A site made mostly of β-strands poses two chemical problems at once. A binder has to satisfy exposed backbone amides and carbonyls, whose hydrogen bonds demand a definite geometry, while also accommodating the polar and nonpolar side chains that flank them. The target here, an MD-2-related lipid-recognition domain-containing protein from hard ticks (Ixodidae), presents such a site to a minibinder of 94 residues.

Target sequence: MRRYSITFLPLLLMSACGAQKLLTLEECKDEKSPGFKNVTISPCDKDPCVIKTGDKYNVTFYAEATDDADYLMVTTLDQQHTDTTNVQSAHSISCHFLDIPCNVTKGEVFRGSVTLRILSAFVPGNVTYELEVGNDKATFACGVTKLIVE

Starting design: GGKMKRIKLSVLLKKKKAADKLVKQVLKFAKKNPNTAVTDISIQQDNGKYLVNITGIVNLEKFQEYMKKVLSGKTPKSVPKEDIVNKDWKVIEQ

The two are predicted to dock like this:
Amino acid sequence: MRRYSITFLPLLLMSACGAQKLLTLEECKDEKSPGFKNVTISPCDKDPCVIKTGDKYNVTFYAEATDDADYLMVTTLDQQHTDTTNVQSAHSISCHFLDIPCNVTKGEVFRGSVTLRILSAFVPGNVTYELEVGNDKATFACGVTKLIVE
Amino acid sequence: GGKMKRIKLSVLLKKKKAADKLVKQVLKFAKKNPNTAVTDISIQQDNGKYLVNITGIVNLEKFQEYMKKVLSGKTPKSVPKEDIVNKDWKVIEQ
Repeated sequence: MRRYSITFLPLLLMSACGAQKLLTLEECKDEKSPGFKNVTISPCDKDPCVIKTGDKYNVTFYAEATDDADYLMVTTLDQQHTDTTNVQSAHSISCHFLDIPCNVTKGEVFRGSVTLRILSAFVPGNVTYELEVGNDKATFACGVTKLIVE
Repeated sequence: GGKMKRIKLSVLLKKKKAADKLVKQVLKFAKKNPNTAVTDISIQQDNGKYLVNITGIVNLEKFQEYMKKVLSGKTPKSVPKEDIVNKDWKVIEQ
């Protein structure tokens, strides 16, 4: 029997809260960008996180600005390559559409969040998820992890 | 100038390398245009070819002009024209 005694406080438990999970991210393949300070995904109770296609997940991250910026973009890339499947999905979203600051100063640790939704074209198995934050001048953080589609 | 529009662009390509280049160029567009509400891009194999679907909210004039160059085959950054099987544009009404 699963035990969540998180709340008799009804404001958080079932409507907004699932378990949060700190993800382990590896360095992005093509660059020597800094890693994130941390990345969490909700709802999720394991790493690698198990995902149902079509469902929405909230990814929250902290990163350090390595330079001043007056806008930020979050870029995500989902990939799945198997003997029978070759599916890719990418998103690039401006701070104007996200819960993330548009202005940051060098050395500032800032928080952001982005929705993860794995398309139904992905099949059960491993999916590579890449997360990047920055702009056209600099990448402030990039990381890659694996998700499991069930 | 121009208005922000919800769009869909589908491009059928002969080679995976061409599809990857197209994705890369669309992501570059998004990074340079901070009012872009994003490109949702998928690549799927379709009978030995690669179908790239792109949706997003973009400045239509800027995106069309950019994509005209990317699909022209005339620069090193362009998708080779011989790899483009077909393409289809839609403006999706809001």

In the starting complex, the binder's second strand runs alongside a target strand, with binder Ile41 and Ile43 forming backbone hydrogen bonds to target Ala90 and Gln88, respectively. From the binder's first helix, Leu27 rests against target Ala90 and Lys31 forms a salt bridge with target Glu132. All structures and binding outcomes described here come from computation, and none has been measured. Each trial mutates the best design so far and is compared with it.

## Trial 1: Val23Ala/Val38Thr

Val23Ala/Val38Thr is predicted to boost binding. In the first helix, Val23 only grazes target Gln88, and the smaller alanine has no persistent partner. In the second strand, threonine leans on target Ile93 just as the similarly shaped valine does. Binder Ala37 gains a backbone hydrogen bond to target Ser94, while binder Asp40 loses its hydrogen bond to target Ser89 and binder Ile41 its packing against target Ala90. Neither mutation can be credited alone, and both are carried forward.

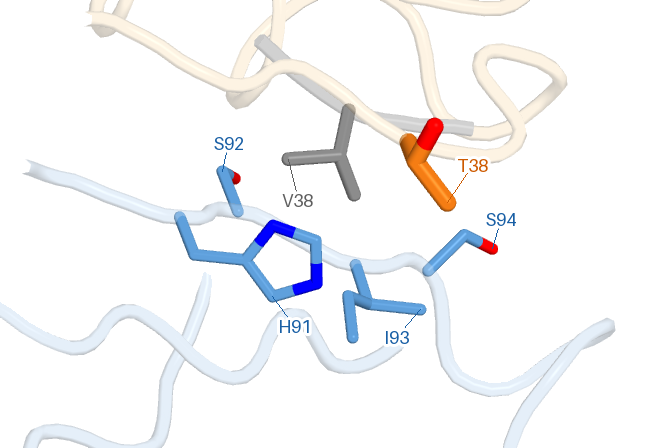
Val38Thr, with the old side chain in gray, the new one in orange, and target His91, Ser92, Ile93 and Ser94 in blue. These views use one predicted model apiece and draw its polar contacts as dashes; only those that persist from model to model count as bonds in the text.

## Trial 2: Ala23Arg

With Ala23Arg, computed binding goes up. Where alanine makes no steady contact, arginine reaches from the helix to lie against target Leu77 and Ala90 and hydrogen-bond with target Gln88. Its long aliphatic stem and polar tip plausibly suit this mixed patch. Binder Ile41 also regains its packing with target Ala90, and binder Tyr50 meets target Asn86. Arg23 is retained.

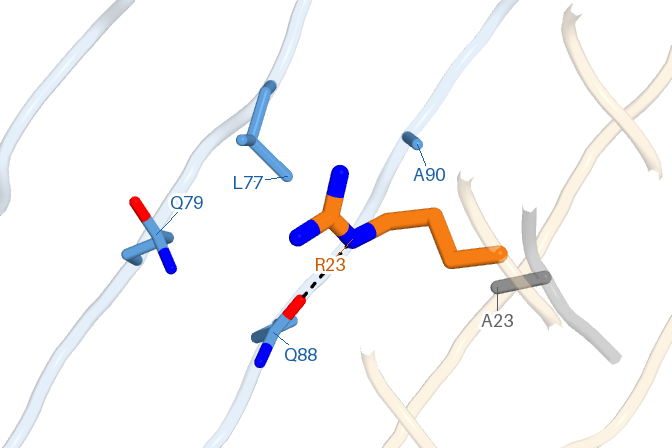
Ala23Arg, shown with target Leu77, Gln79, Gln88 and Ala90.

## Trial 3: Asp40Val

Asp40Val comes out ahead in the prediction. The aspartate, in the second strand, touches target His91 and hydrogen-bonds to it. Valine gives up both interactions and bonds through its backbone to target Ala90, which binder Ile41 no longer contacts. Binder Thr39 loses its backbone bond to target Ser92, binder Thr36 gains one to target Ser94, and binder Asn35 acquires packing and a hydrogen bond with target His96.

Together these changes suggest that the strand register, meaning which residues pair across the two strands, has slipped by one. Valine favors β-structure much more than aspartate does and may help establish this alignment. The mutation joins the best design so far.

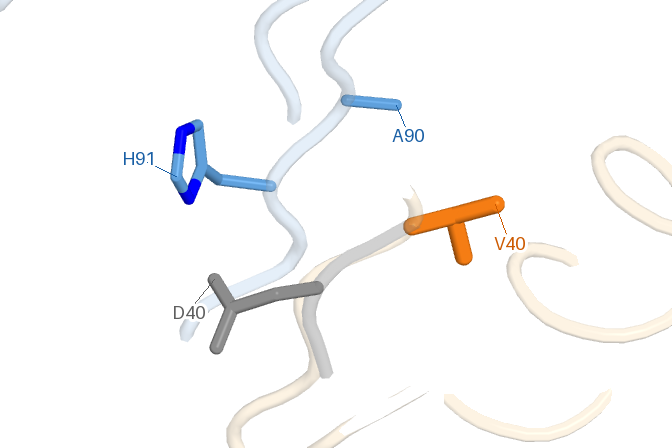
Asp40Val beside target Ala90 and His91.

## Trial 4: Arg23Val/Ser42Pro

Arg23Val/Ser42Pro leaves predicted binding about the same. Valine keeps only a faint contact with target Gln88 in place of arginine's broader set. In the second strand, Ser42 pairs with the backbone of that same glutamine, whereas proline, which has no amide hydrogen to donate, sits against target Asn86. The binder also adopts a different pose, so the tie says little about either mutation in the previous arrangement. Neither is kept.

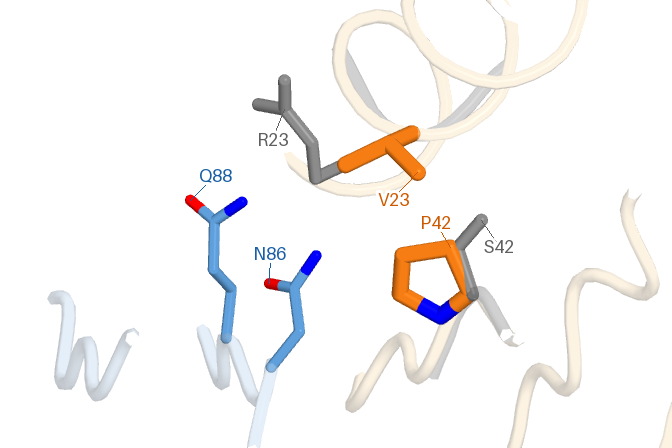
Arg23Val/Ser42Pro near target Asn86 and Gln88, with the old binder laid onto the new pose.

## Trial 5: Lys32Tyr

Lys32Tyr gives a predicted loss. The lysine, in the first helix, brushes target Tyr71 and Asp136. Tyrosine settles more fully against the aspartate, while binder Asn35 loses its packing with target His96. Removing a positive charge near a carboxylate, or disturbing the adjoining binder loop, may cost more than the ring provides. Lys32 stays.

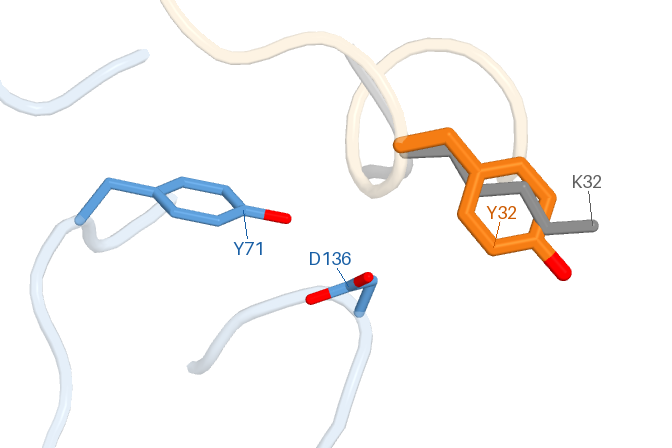
Lys32Tyr with target Tyr71 and Asp136.

## Trial 6: Lys16Arg/Val40Met

The Lys16Arg/Val40Met variant is less likely to bind, by the model. Helix position 16 exchanges contact with target Asn86 for packing and a hydrogen bond with target His81. Methionine at strand position 40 reaches target His91 and Leu119 but lacks valine's backbone bond to target Ala90.

The earlier register returns, with binder Ala37, Thr39 and Ile41 pairing with target Ser94, Ser92 and Ala90, and binder Asn35 parting from target His96. This reversal may outweigh the new side-chain contacts, although the effects of the two mutations cannot be separated. Both are discarded.

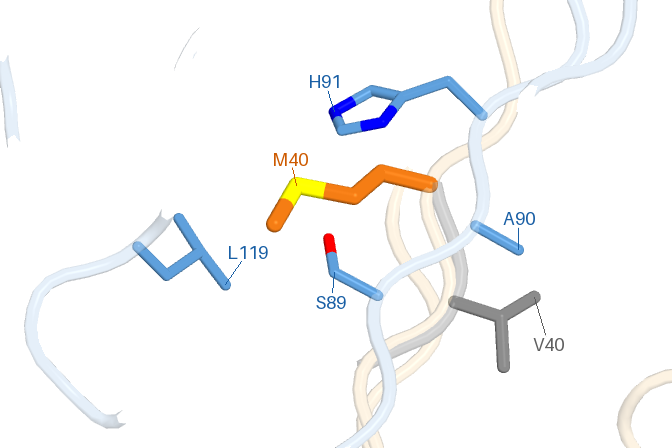
Val40Met among target Ser89, Ala90, His91 and Leu119.

## Trial 7: Thr39Leu

Thr39Leu is predicted to diminish binding. This second-strand threonine both touches target His91 and hydrogen-bonds to it. Leucine, which has no hydroxyl, instead pairs through its backbone with target Ser92. Binder Ile41 again bonds to target Ala90, and the links from binder Asn35 and Thr36 to target His96 and Ser94 disappear. Thr39 therefore seems to help hold the newer register through its polar contact, and it remains in place.

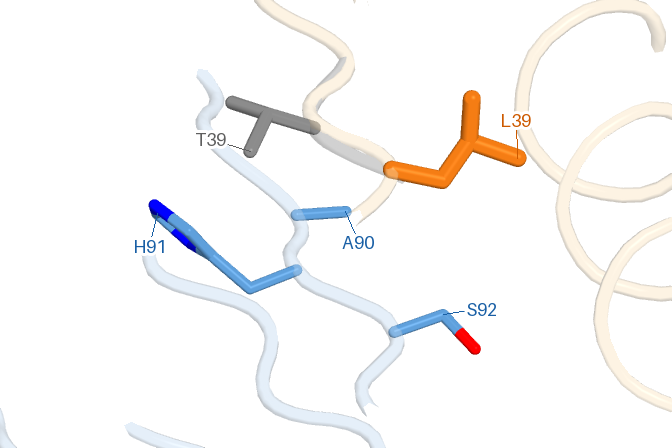
Thr39Leu alongside target Ala90, His91 and Ser92.

## Trial 8: Ser10Pro/Arg23Met

Ser10Pro/Arg23Met yields a predicted gain. Position 10, in the binder's first strand, has no lasting contact with the target as either residue. On the helix, methionine lies against target Gln88, giving up arginine's hydrogen bond there and its contacts with target Leu77 and Ala90. Binder Ile43 now meets target Ala121 and binder Gln44 hydrogen-bonds to target Asn86, while binder Lys31 loses contact with target Asp136.

A flexible, uncharged methionine might let the end of the second strand settle more closely, but proline could also be acting through the binder's own fold. Both mutations pass into the best design so far.

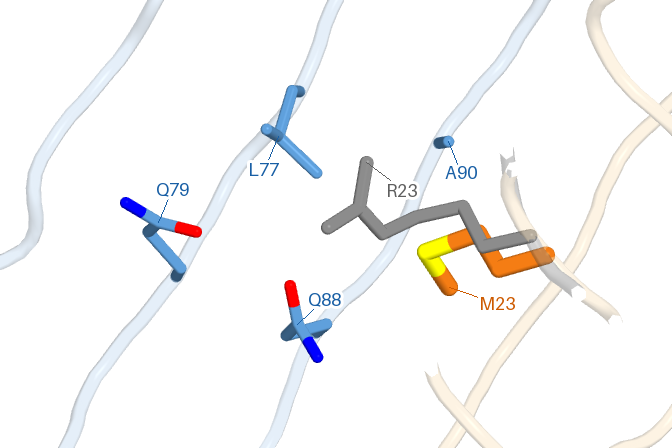
Arg23Met, shown with target Leu77, Gln79, Gln88 and Ala90.

## Trial 9: Thr38Val/Thr75Asp

Computed binding is essentially unchanged by Thr38Val/Thr75Asp. Strand position 38 keeps its backbone bond to target Ser92, and binder position 75, in a loop, makes no steady target contact before or after. New contacts from binder Lys31 to target Asp136 and from binder Ala37 to target Ile93 bring no evident advantage. The hydroxyl of Thr38 appears dispensable, but the pair is not adopted.

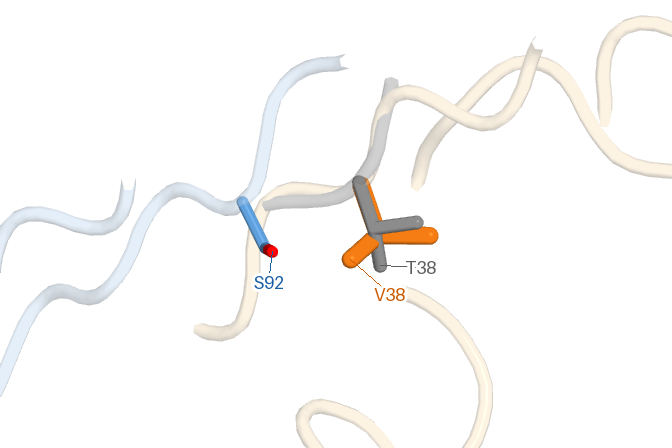
Thr38Val next to target Ser92.

## Trial 10: Ala30Ile

Ala30Ile comes out behind in the prediction. Alanine, in the first helix, lightly touches target Met73 and Ser92, and isoleucine makes fuller contact with the serine. Nothing else shifts, so the contacts do not explain the loss. A bulky β-branched residue may crowd this spot or suit the helix less well. Ala30 is kept.

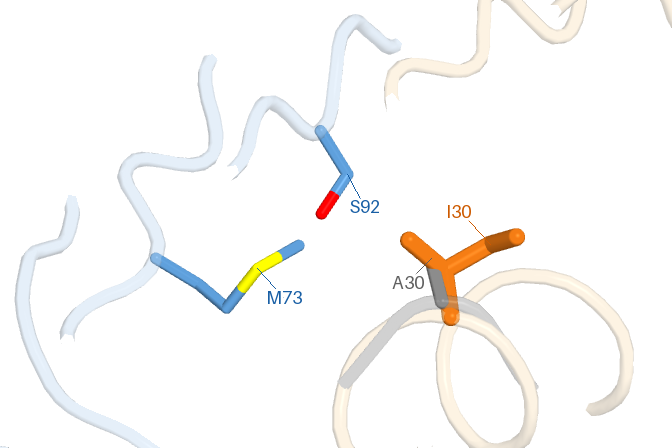
Ala30Ile with target Met73 and Ser92.

## Trial 11: Pro34Leu/Ser42Ile

With Pro34Leu/Ser42Ile, computed binding goes down. Leucine preserves the binder loop's contact with target Tyr71, and isoleucine keeps the strand's backbone bond to target Gln88 while adding packing against it. These contacts offer no clear cause. Lost loop rigidity is one possibility, though this trial cannot assign the effect to either mutation. The best design so far is unchanged.

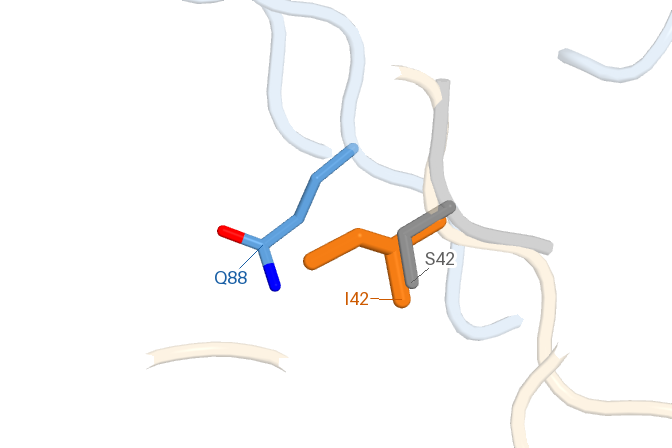
Ser42Ile beside target Gln88.

## Trial 12: Thr38Gln

Thr38Gln produces a large predicted loss. Glutamine lies against target Ile93, and the backbone bond from position 38 to target Ser92 is gone. So are the hydrogen bonds from binder Asn35, Thr36 and Thr39 to target His96, Ser94 and His91, respectively. Binder Ala37 takes over the pairing with target Ser94, and binder Lys16 and Lys31 pick up contacts with target Asn86 and Asp136. A long side chain ending in a polar amide seems to pull this stretch out of alignment, and the mutation is dropped.

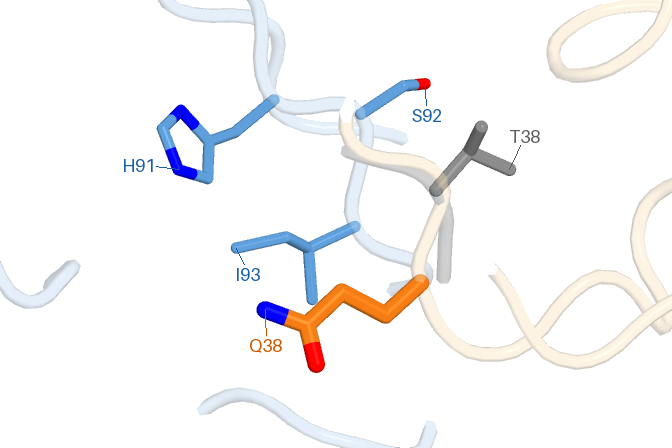
Thr38Gln with target His91, Ser92 and Ile93.

## Trial 13: Thr38Leu

Thr38Leu comes out about level in the prediction. Leucine maintains the backbone bond to target Ser92, and the rest of the interface holds. Position 38 thus appears to need neither a hydroxyl nor β-branching, and glutamine's effect more likely reflects its amide or its reach than bulk alone. Thr38 is retained.

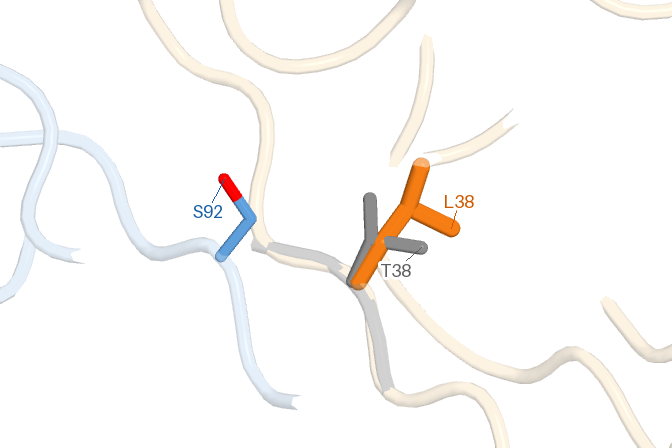
Thr38Leu next to target Ser92.

## Trial 14: Pro34Leu

On its own, Pro34Leu makes the design less likely to bind, by the model. Proline, in the loop between the first helix and second strand, rests against target Tyr71, whereas leucine here finds no stable partner. Binder Lys31 loses its backbone hydrogen bond to that tyrosine while gaining contact with target Asp136, and binder Asn35 loses its hydrogen bond to target His96. Both variants containing Leu34 fall behind, whether or not the leucine touches the tyrosine, which suggests that proline's constraint on the backbone is what matters. Pro34 stays.

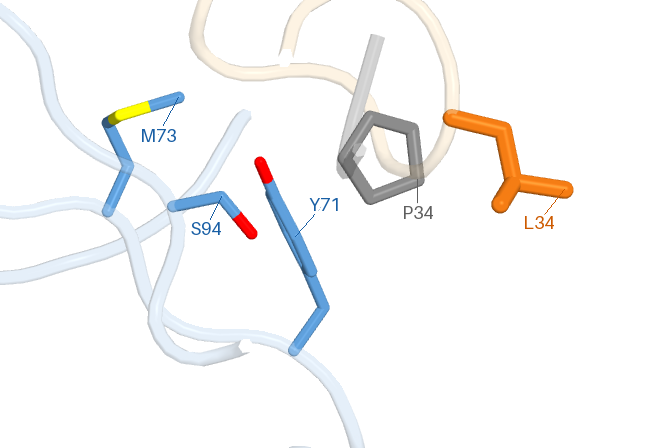
Pro34Leu with target Tyr71, Met73 and Ser94.

## Trial 15: Ala37Met

Ala37Met has little effect on predicted binding. Alanine, in the second strand, already contacts target Phe97, and methionine keeps that contact while extending to target Ile93. The added nonpolar contact may be offset by the cost of ordering a flexible side chain. The mutation is not carried forward.

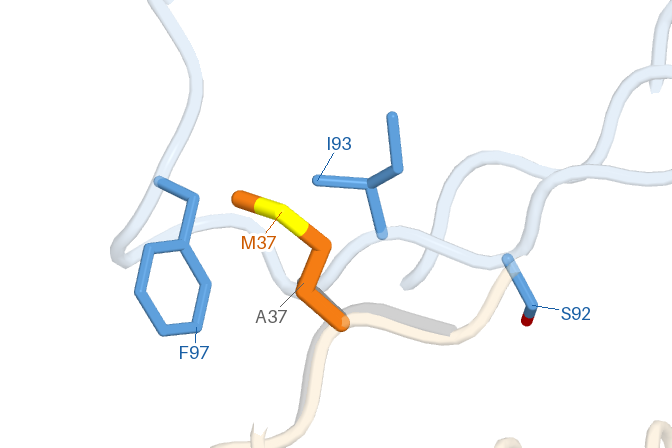
Ala37Met among target Ser92, Ile93 and Phe97.

## The final design and the preferences of the site

The best design overall comes from trial 8. It differs from the start by Ser10Pro/Val23Met/Val38Thr/Asp40Val and comes out far ahead of it in the prediction, with a confidently modelled interface.

Final design: GGKMKRIKLPVLLKKKKAADKLMKQVLKFAKKNPNTATTVISIQQDNGKYLVNITGIVNLEKFQEYMKKVLSGKTPKSVPKEDIVNKDWKVIEQ

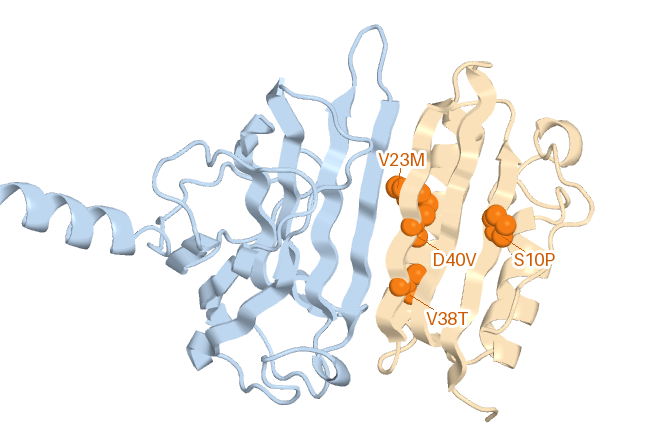
The whole final complex, with the target in pale blue, the binder in pale orange, and side chains that differ from the start as orange spheres.

Above all, the predictions favor a strand in one particular register, with binder residues 36, 38, 40, 42 and 44 pairing through their backbones with target Ser94, Ser92, Ala90, Gln88 and Asn86. Valine is preferred to aspartate at binder position 40, and threonine to leucine at 39, where it hydrogen-bonds to target His91. Position 38 accepts threonine, valine or leucine. Nonpolar side chains flank this pairing: binder Ala37 and Ile57 meet target Phe97, with alanine sufficient at 37, and binder Ile41 and Ile43 meet target Leu119 and Ala121.

In the binder's loop, the favored arrangement places Pro34 against target Tyr71 and the polar Asn35 at target His96. On its helix, Leu27 covers target Ala90, Lys31 pairs with target Glu132, and Asp20 hydrogen-bonds to target Gln88. A long side chain at binder position 23 also reaches that glutamine, although methionine's advantage over arginine is seen only together with Ser10Pro.

The predictions disfavor glutamine at binder position 38 most strongly, and also isoleucine at 30, tyrosine at 32 and leucine at 34. Larger side chains and extra contacts are no reliable route to a predicted gain here, least of all when they come at the expense of the strand register and the loop leading into it.